# Nanobody variants against a Flavobacteriales thioredoxin

The target is thiol reductase thioredoxin from Flavobacteriales.

Target sequence: MSKFGELIDSEMPILLDFYTDWNEASTSMHPVLKDVAAAIGDKGKVIKINVDKNNELAQALRIKGLPTLMIYKSGEMVWRQSGEQDANTLINLLNEFI

Starting nanobody, numbered sequentially along the chain: QVQLQESGGGLVQAGGSLRLSCAASGYTYGISTMAWYRQAPGKEREFVAAIQRGGKTFYADSVKGRFTISRDNAKNTVYLQMNSLKPEDTAVYYCAAIYYRRGVSYYYWGQGTQVTVSS

Structure prediction before any mutation:
Amino acid sequence: MSKFGELIDSEMPILLDFYTDWNEASTSMHPVLKDVAAAIGDKGKVIKINVDKNNELAQALRIKGLPTLMIYKSGEMVWRQSGEQDANTLINLLNEFI
Amino acid sequence: QVQLQESGGGLVQAGGSLRLSCAASGYTYGISTMAWYRQAPGKEREFVAAIQRGGKTFYADSVKGRFTISRDNAKNTVYLQMNSLKPEDTAVYYCAAIYYRRGVSYYYWGQGTQVTVSS
Repeated sequence: MSKFGELIDSEMPILLDFYTDWNEASTSMHPVLKDVAAAIGDKGKVIKINVDKNNELAQALRIKGLPTLMIYKSGEMVWRQSGEQDANTLINLLNEFI
Repeated sequence: QVQLQESGGGLVQAGGSLRLSCAASGYTYGISTMAWYRQAPGKEREFVAAIQRGGKTFYADSVKGRFTISRDNAKNTVYLQMNSLKPEDTAVYYCAAIYYRRGVSYYYWGQGTQVTVSS
């Protein structure tokens, strides 16, 4: 099982943030994700994936715009959207899958 | 529509220097970041350097200290000064323009320019 496959094979929801270090729109999500992680605690996980260091994965997931956010649960993608999101939206989405 | 025209590639001996240019034309409104990527035969395209509109720069570890990215905002042109070139730097170098729109950044790519470093 791949490292990514192990990551998303979780009963709790996993929020993924695909970003680059030098893209302002994608790095603006970092403080938002900190707030999301604080709010959901141990009921879910928030993971940031640098697309420049994970090129094959980004291509396999067809990442076109940044940031791209995904929620996985039990190995399945249950939500995906490109673009900045606010913390309350993400917290509400994650709570639907807890 | 944006058009990106790279220039300045060529053949150079190891230890030598080249300066790449990438001029953006057409619909350049909203370009937030210009970047260079490269792709060697049989390898994935990899990040080289980026420069934000405000002048902040980023470099891959493999080129840090040898390559310098700079930008002329009035000309919508980005430059990559490549010093102390190594055979491992041989690749097609691609210019990218990154647009920001409604919270999303999208990449637009040039056609590439070949850089060949002989030992």

All structures and binding outcomes here are computed predictions, and none has been measured.

## Contacts from CDR3 and CDR2

Is the binder improved by Tyr100Asn/Gly103Thr? In its CDR3, Tyr100 lies against the target's Ala25 and Glu84 and hydrogen-bonds to the latter, while Gly103 pairs backbone to backbone with that same glutamate.

It appears not; predicted binding worsens, and the starting sequence remains the working design. The variant has no reliable placement on the target. Disrupted bonding to Glu84 is a plausible cause, but either swap could be responsible.

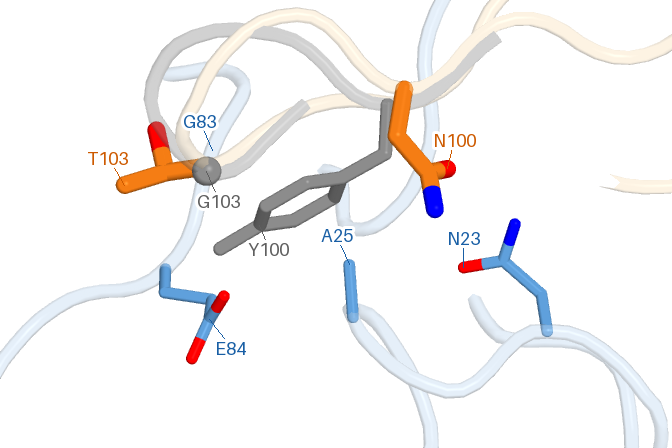
Tyr100Asn/Gly103Thr, with old side chains in gray, new ones in orange, and target residues Asn23, Ala25, Gly83 and Glu84 in blue. Here and below, any dashes link polar atoms that lie close in one sampled model; some don't hold up in repeat predictions, and the text doesn't count them.

Does Ile98Leu, at a CDR3 position resting against the target's Trp22, make this a weaker binder?

No, it is predicted to be a far stronger one, and it becomes the working design. Leu98 touches both Trp22 and Asn23 of the target, and the binder's Ala35 now meets Trp22 too. Leucine is the same size as isoleucine but branches farther from the backbone, which may let the binder close more snugly around the tryptophan.

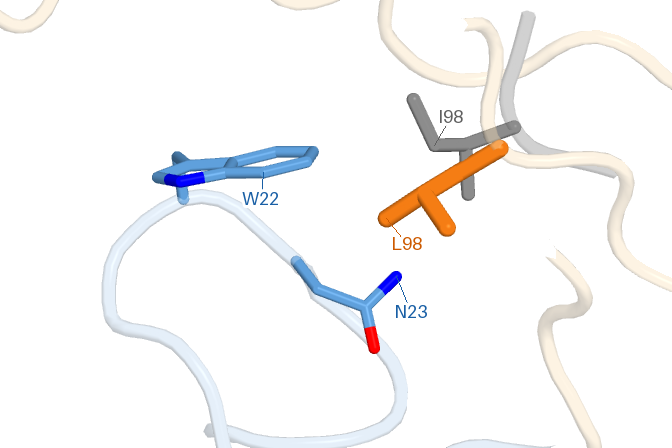
Ile98Leu beside target Trp22 and Asn23.

Suppose you might order Ala50Lys, which replaces a CDR2 methyl group in contact with the target's Trp22. Does it bind better or worse than the working design?

Far worse, by prediction, so Ala50 stays. No dependable bound arrangement emerges. A long, charged lysine probably cannot fit where alanine meets the indole ring.

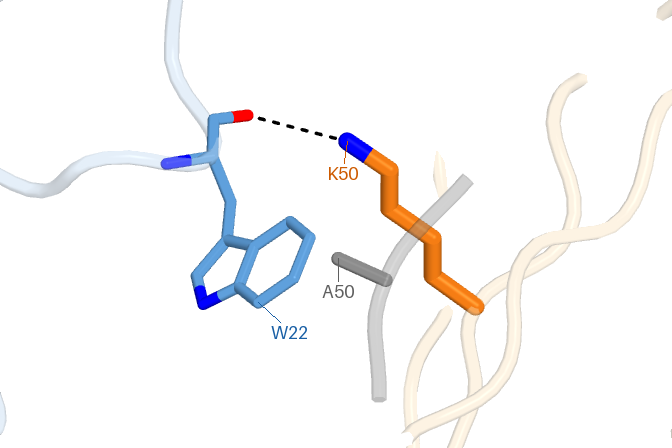
Ala50Lys beside target Trp22.

Does Tyr106Leu improve the binder? This CDR3 tyrosine lies along the target's Lys64 and Gly65.

It appears not; predicted binding is about the same, and the swap is not kept. Leu106 only grazes those residues, while the binder's Tyr107 gains a backbone hydrogen bond with target Lys64 and loses contact with Trp22. These changes may offset each other, or the ring at 106 may simply contribute little.

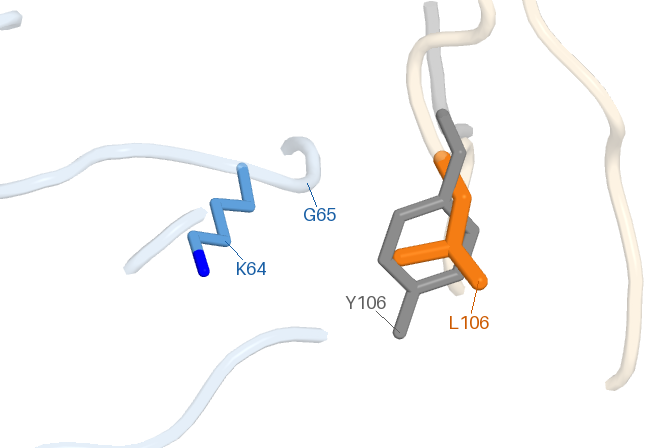
Tyr106Leu with target Lys64 and Gly65.

## CDR1 and the other binding loops

Does Thr33Ala/Phe58Tyr weaken the binder? Thr33 in CDR1 and Phe58 in CDR2 both sit against the target's Trp22.

No, modelled binding is far stronger, and both swaps join Leu98 in the working design. Ala33 and Tyr58 still touch Trp22, Tyr58 also reaches target Asp21, and the binder's framework Tyr37 gains a hydrogen bond to Trp22. A smaller residue at 33 may let the tryptophan seat better, and tyrosine may suit the polar surroundings of Asp21, but the credit cannot be divided.

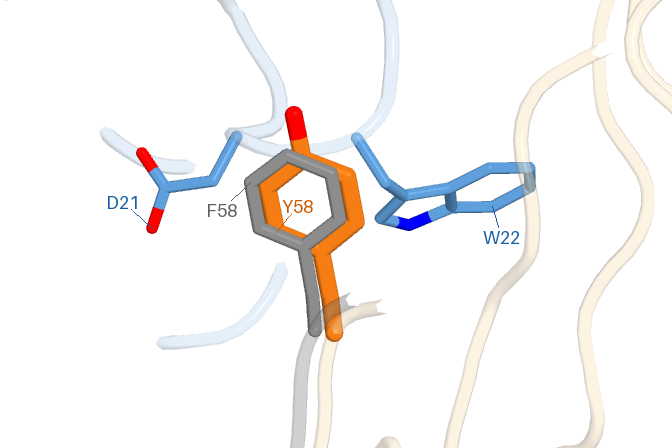
Phe58Tyr with target Asp21 and Trp22.

Would Ser32Leu/Leu98Asn bind better or worse than the working design? Ser32 in CDR1 just brushes the target's Asn23, while Leu98 contacts both Trp22 and Asn23.

Much worse; predicted binding drops sharply, and neither swap is kept. Leu32 finds no lasting contact with the target. Asn98 stays against Trp22 and hydrogen-bonds to Asn23, and the binder's Gln52 now leans on Trp22. The new bond may be poor compensation for leucine's nonpolar surface, though Leu32 could also do harm.

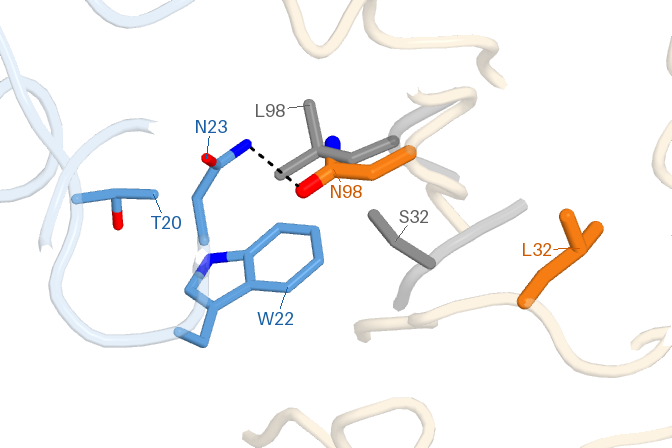
Ser32Leu/Leu98Asn near target Thr20, Trp22 and Asn23.

Is Gly103Tyr/Tyr107Leu an improvement? In CDR3, Gly103 bonds to the backbone of the target's Glu84, and Tyr107 spans the target's Trp22 and Leu66.

It appears not; computed binding worsens, and the working design stands. Tyr103 keeps the backbone bond and adds contact with Glu84, whereas Leu107 touches Trp22 but no longer Leu66. The shorter reach at 107 or the loss of glycine's flexibility could account for the decline.

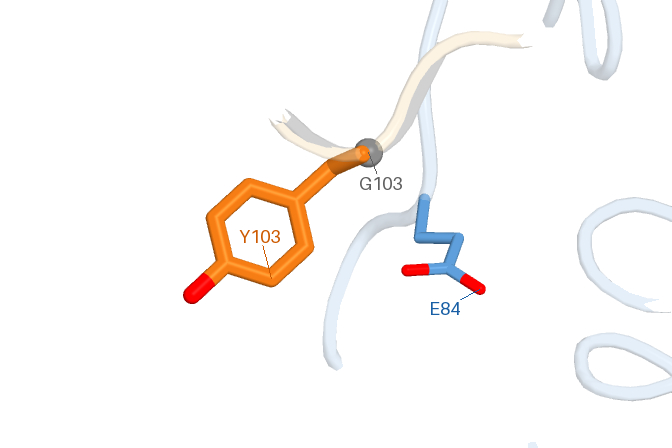
Gly103Tyr beside target Glu84.

Does Met34Trp/Tyr100Gln make a weaker binder? Met34 in CDR1 hardly reaches the target's Trp22, while Tyr100 rests on target Ala25 and hydrogen-bonds to Glu84.

Yes, a far weaker one in the prediction, and it is set aside. Trp34 remains marginal to the interface. Gln100 only skims Ala25 and makes no bond to Glu84, and the binder's Gly103 loses its backbone bond to Glu84 as well. This suggests that CDR3 loses an anchor, although a bulky tryptophan at 34 might also disturb the nanobody's fold.

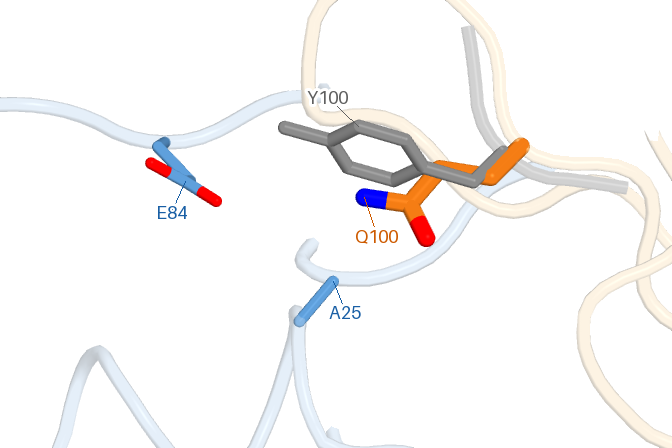
Tyr100Gln with target Ala25 and Glu84.

If you order Ala33Asp/Ser105Ile, should you expect better or worse binding? The binder's Ala33 touches target Trp22, and Ser105 in CDR3 hydrogen-bonds to target Asn23 while pairing with the backbone of Leu66.

Expect far worse; the working design is unchanged. The model cannot place this variant with confidence. Aspartate would put a charge against the indole ring, and isoleucine has no hydroxyl to offer Asn23, so either could be damaging.

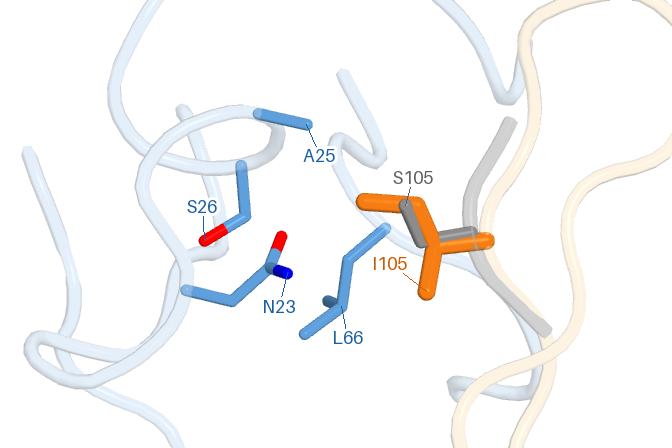
Ser105Ile among target Asn23, Ala25, Ser26 and Leu66.

Is the binder improved by Ala33Leu/Ala35Met, which enlarges two CDR1 alanines lying against the target's Trp22?

It appears not; predicted binding falls steeply, and both alanines stay. No convincing complex forms in the model. Since both replacements are nonpolar, crowding of the tryptophan is the likely problem.

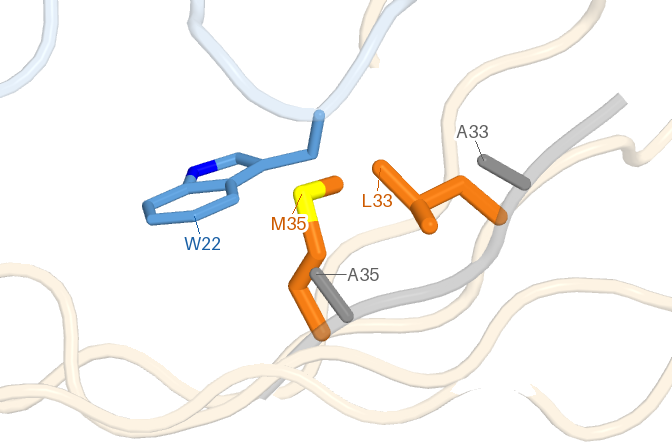
Ala33Leu/Ala35Met beside target Trp22.

Does Val104Leu weaken binding? This CDR3 valine nestles against the target's Gly65, Ser82 and Gly83.

Yes, computed binding is much weaker, so Val104 is retained. Leu104 keeps those neighbours and adds target Leu66, but the binder's Tyr100 loses its hydrogen bond to Glu84. Against a surface made largely of backbone, the longer side chain may push the loop out of position.

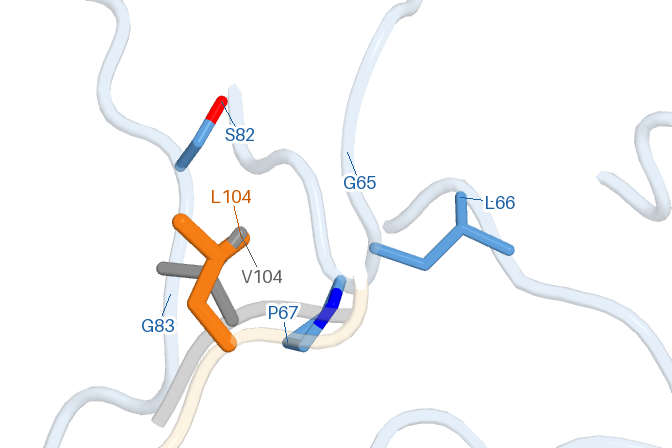
Val104Leu among target Gly65, Leu66, Pro67, Ser82 and Gly83.

Is Ala33Leu/Ala35Tyr a better or worse binder than the working design? Again, both original CDR1 alanines contact the target's Trp22.

It is predicted to be far worse and is not carried forward. Its position on the target is uncertain, so no new contacts can be read. Crowding is again plausible, but because this variant shares Ala33Leu with the earlier pair, neither shows what position 35 tolerates alone.

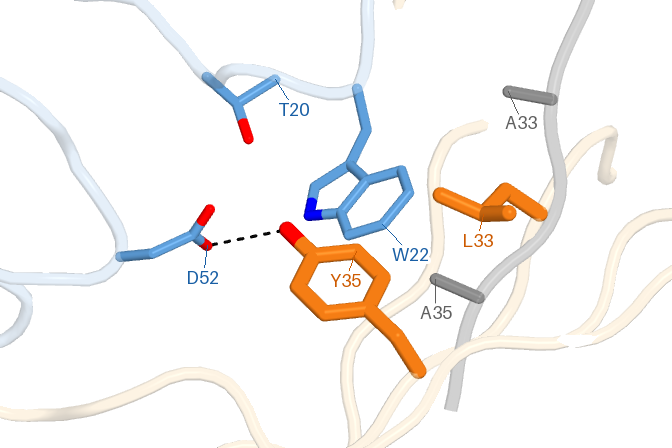
Ala33Leu/Ala35Tyr near target Thr20, Trp22 and Asp52.

## Around target Asn23 and Leu66

Does Leu98Asn/Gly103Lys improve the binder? Leu98 lies against the target's Trp22 and Asn23, and Gly103 shares a backbone hydrogen bond with target Glu84.

It appears not; modelled binding worsens, and both swaps are dropped. Asn98 contacts only Trp22. Lys103 preserves the backbone bond and lies against Glu84, while the binder's Tyr100 and Tyr106 gain contact with target Glu84 and Lys64, respectively. Losing leucine's nonpolar fit may outweigh these additions, though the paired swaps leave the cause open.

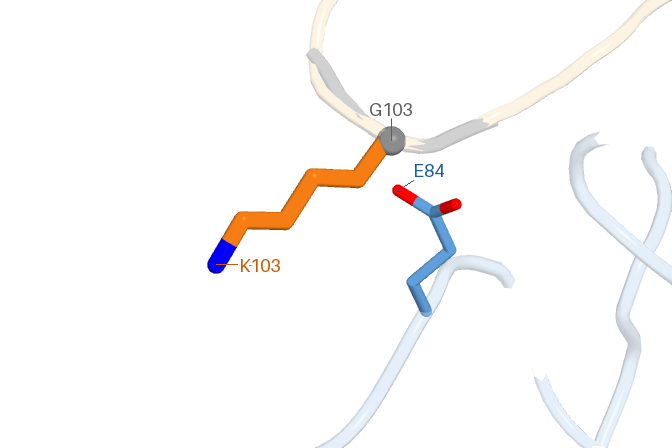
Gly103Lys beside target Glu84.

Is the binder weakened by Tyr58Trp/Ser105Pro? Tyr58 covers the target's Asp21 and Trp22, and Ser105 bonds to target Asn23 and the Leu66 backbone.

Yes, greatly, according to the prediction, and the working design stands. There is no trustworthy bound structure to inspect. Proline lacks both serine's hydroxyl and a backbone NH, so it could upset either bond, and the larger ring at 58 may add strain.

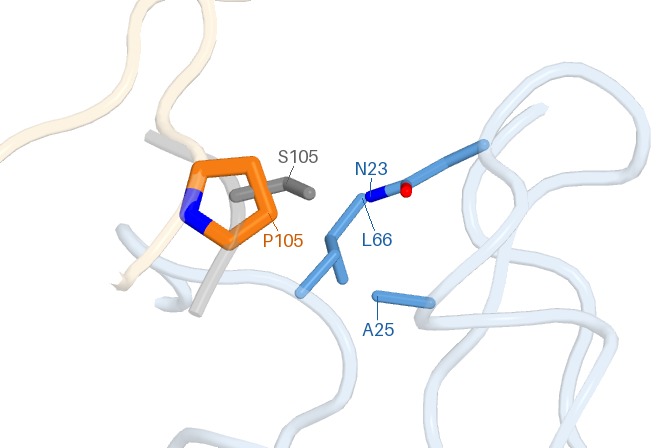
Ser105Pro with target Asn23, Ala25 and Leu66.

Consider ordering Ser105Phe alone, replacing the serine that bonds to target Asn23 and Leu66. Does it bind better or worse?

Worse; predicted binding drops, so serine stays. Phe105 keeps the backbone bond with Leu66 and lies against target Asn23, Ala25 and Ser26, but the hydrogen bond to Asn23 is gone. The binder's Tyr100 loses its contact with Ala25 and its bond to Glu84, and its Tyr58 leaves target Asp21. Meanwhile, target Glu24 gains a salt bridge from binder Lys56 and a hydrogen bond from Tyr58, and binder Glu44 bonds to the backbone of target Glu56. The ring seems to be accommodated by a shift of the interface that costs more than it returns.

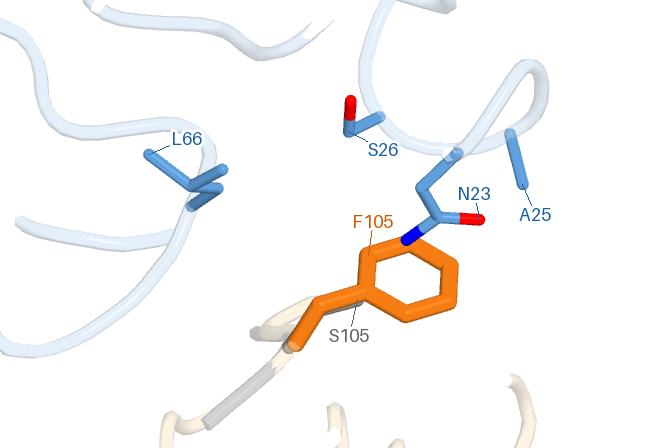
Ser105Phe among target Asn23, Ala25, Ser26 and Leu66.

Is the binder improved by Leu98Val/Ser105Asn? Both original residues meet the target's Asn23, with Leu98 also touching Trp22 and Ser105 pairing with Leu66.

It appears not; expected binding is far poorer, and neither swap is adopted. The model finds no reliable docking. Valine may be too short to fill leucine's place, and asparagine, though polar, may not fit where serine does.

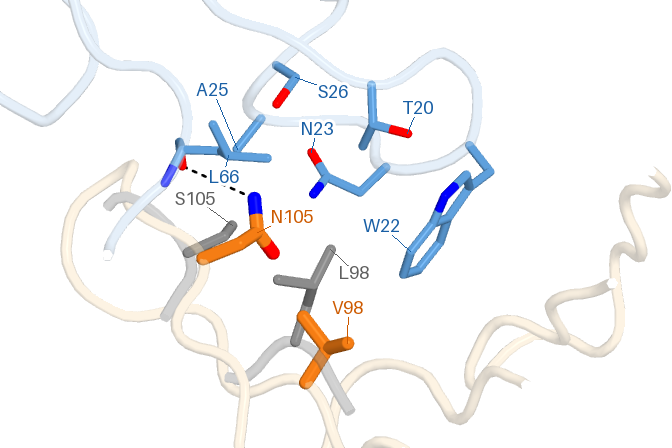
Leu98Val/Ser105Asn with target Thr20, Trp22, Asn23, Ala25, Ser26 and Leu66.

Does Leu98Ile make a weaker binder? It restores the starting residue where leucine now contacts the target's Trp22 and Asn23.

Yes, far weaker by prediction, so Leu98 remains. Ile98 keeps Trp22 but loses Asn23, and the bond from binder Tyr100 to target Glu84 disappears. Side-chain shape at 98 thus seems to matter even with Ala33 and Tyr58 in place.

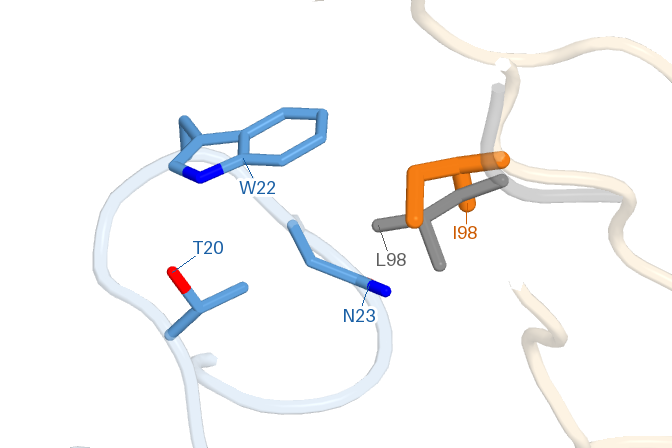
Leu98Ile near target Thr20, Trp22 and Asn23.

Would Ser105Leu bind better or worse than the working design, whose serine bonds to target Asn23 and the Leu66 backbone?

Much worse in the model, and the swap is not kept. No well-defined complex emerges. Loss of the small hydroxyl-bearing side chain probably contributes, but the contacts do not explain why leucine fares worse than the larger phenylalanine.

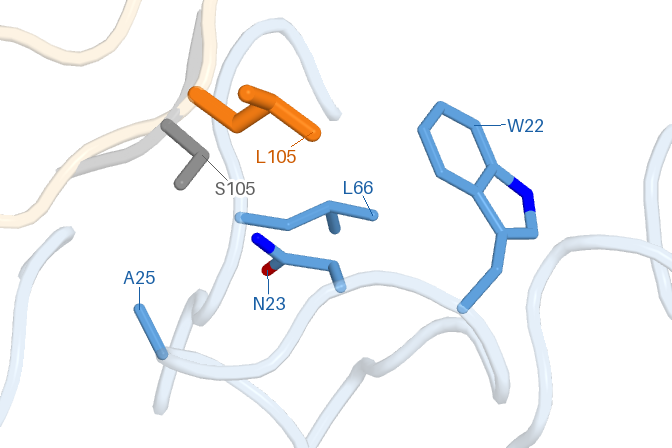
Ser105Leu with target Trp22, Asn23, Ala25 and Leu66.

## The interface as a whole

The best design overall carries Thr33Ala/Phe58Tyr/Ile98Leu and is predicted to bind far better than the start.

Its sequence: QVQLQESGGGLVQAGGSLRLSCAASGYTYGISAMAWYRQAPGKEREFVAAIQRGGKTYYADSVKGRFTISRDNAKNTVYLQMNSLKPEDTAVYYCAALYYRRGVSYYYWGQGTQVTVSS

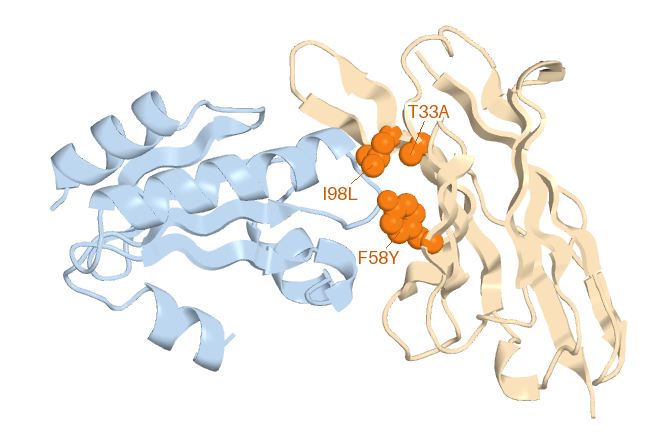
The final complex, with the target in pale blue, the binder in pale orange and the side chains of Thr33Ala/Phe58Tyr/Ile98Leu as orange spheres.

The predictions favor a close, mostly nonpolar enclosure for the target's Trp22. The binder builds it from small alanines at 33, 35 and 50, aromatic rings at 37, 47, 58 and 107, and leucine at 98, with hydrogen bonds from Tyr37 and Gln52. Leucine over isoleucine at 98 is the best-supported preference, while Ala33 and Tyr58 are supported as a pair.

Along CDR3, they favor Tyr100 bonding to target Glu84, a compact valine at 104, and serine at 105 bonding to target Asn23. The backbones of Gly103 and Ser105 pair with target Glu84 and Leu66. Binder position 106 appears more forgiving, at least of leucine.

The predictions argue against bulk or charge at the alanines around the tryptophan, polar or beta-branched residues at 98, and short amides at 100, though much of that evidence comes from paired swaps. Single swaps also disfavor leucine at 104 and large nonpolar side chains at 105. Added contacts alone are a poor guide, since several variants gain them while losing existing ones and are predicted to bind worse.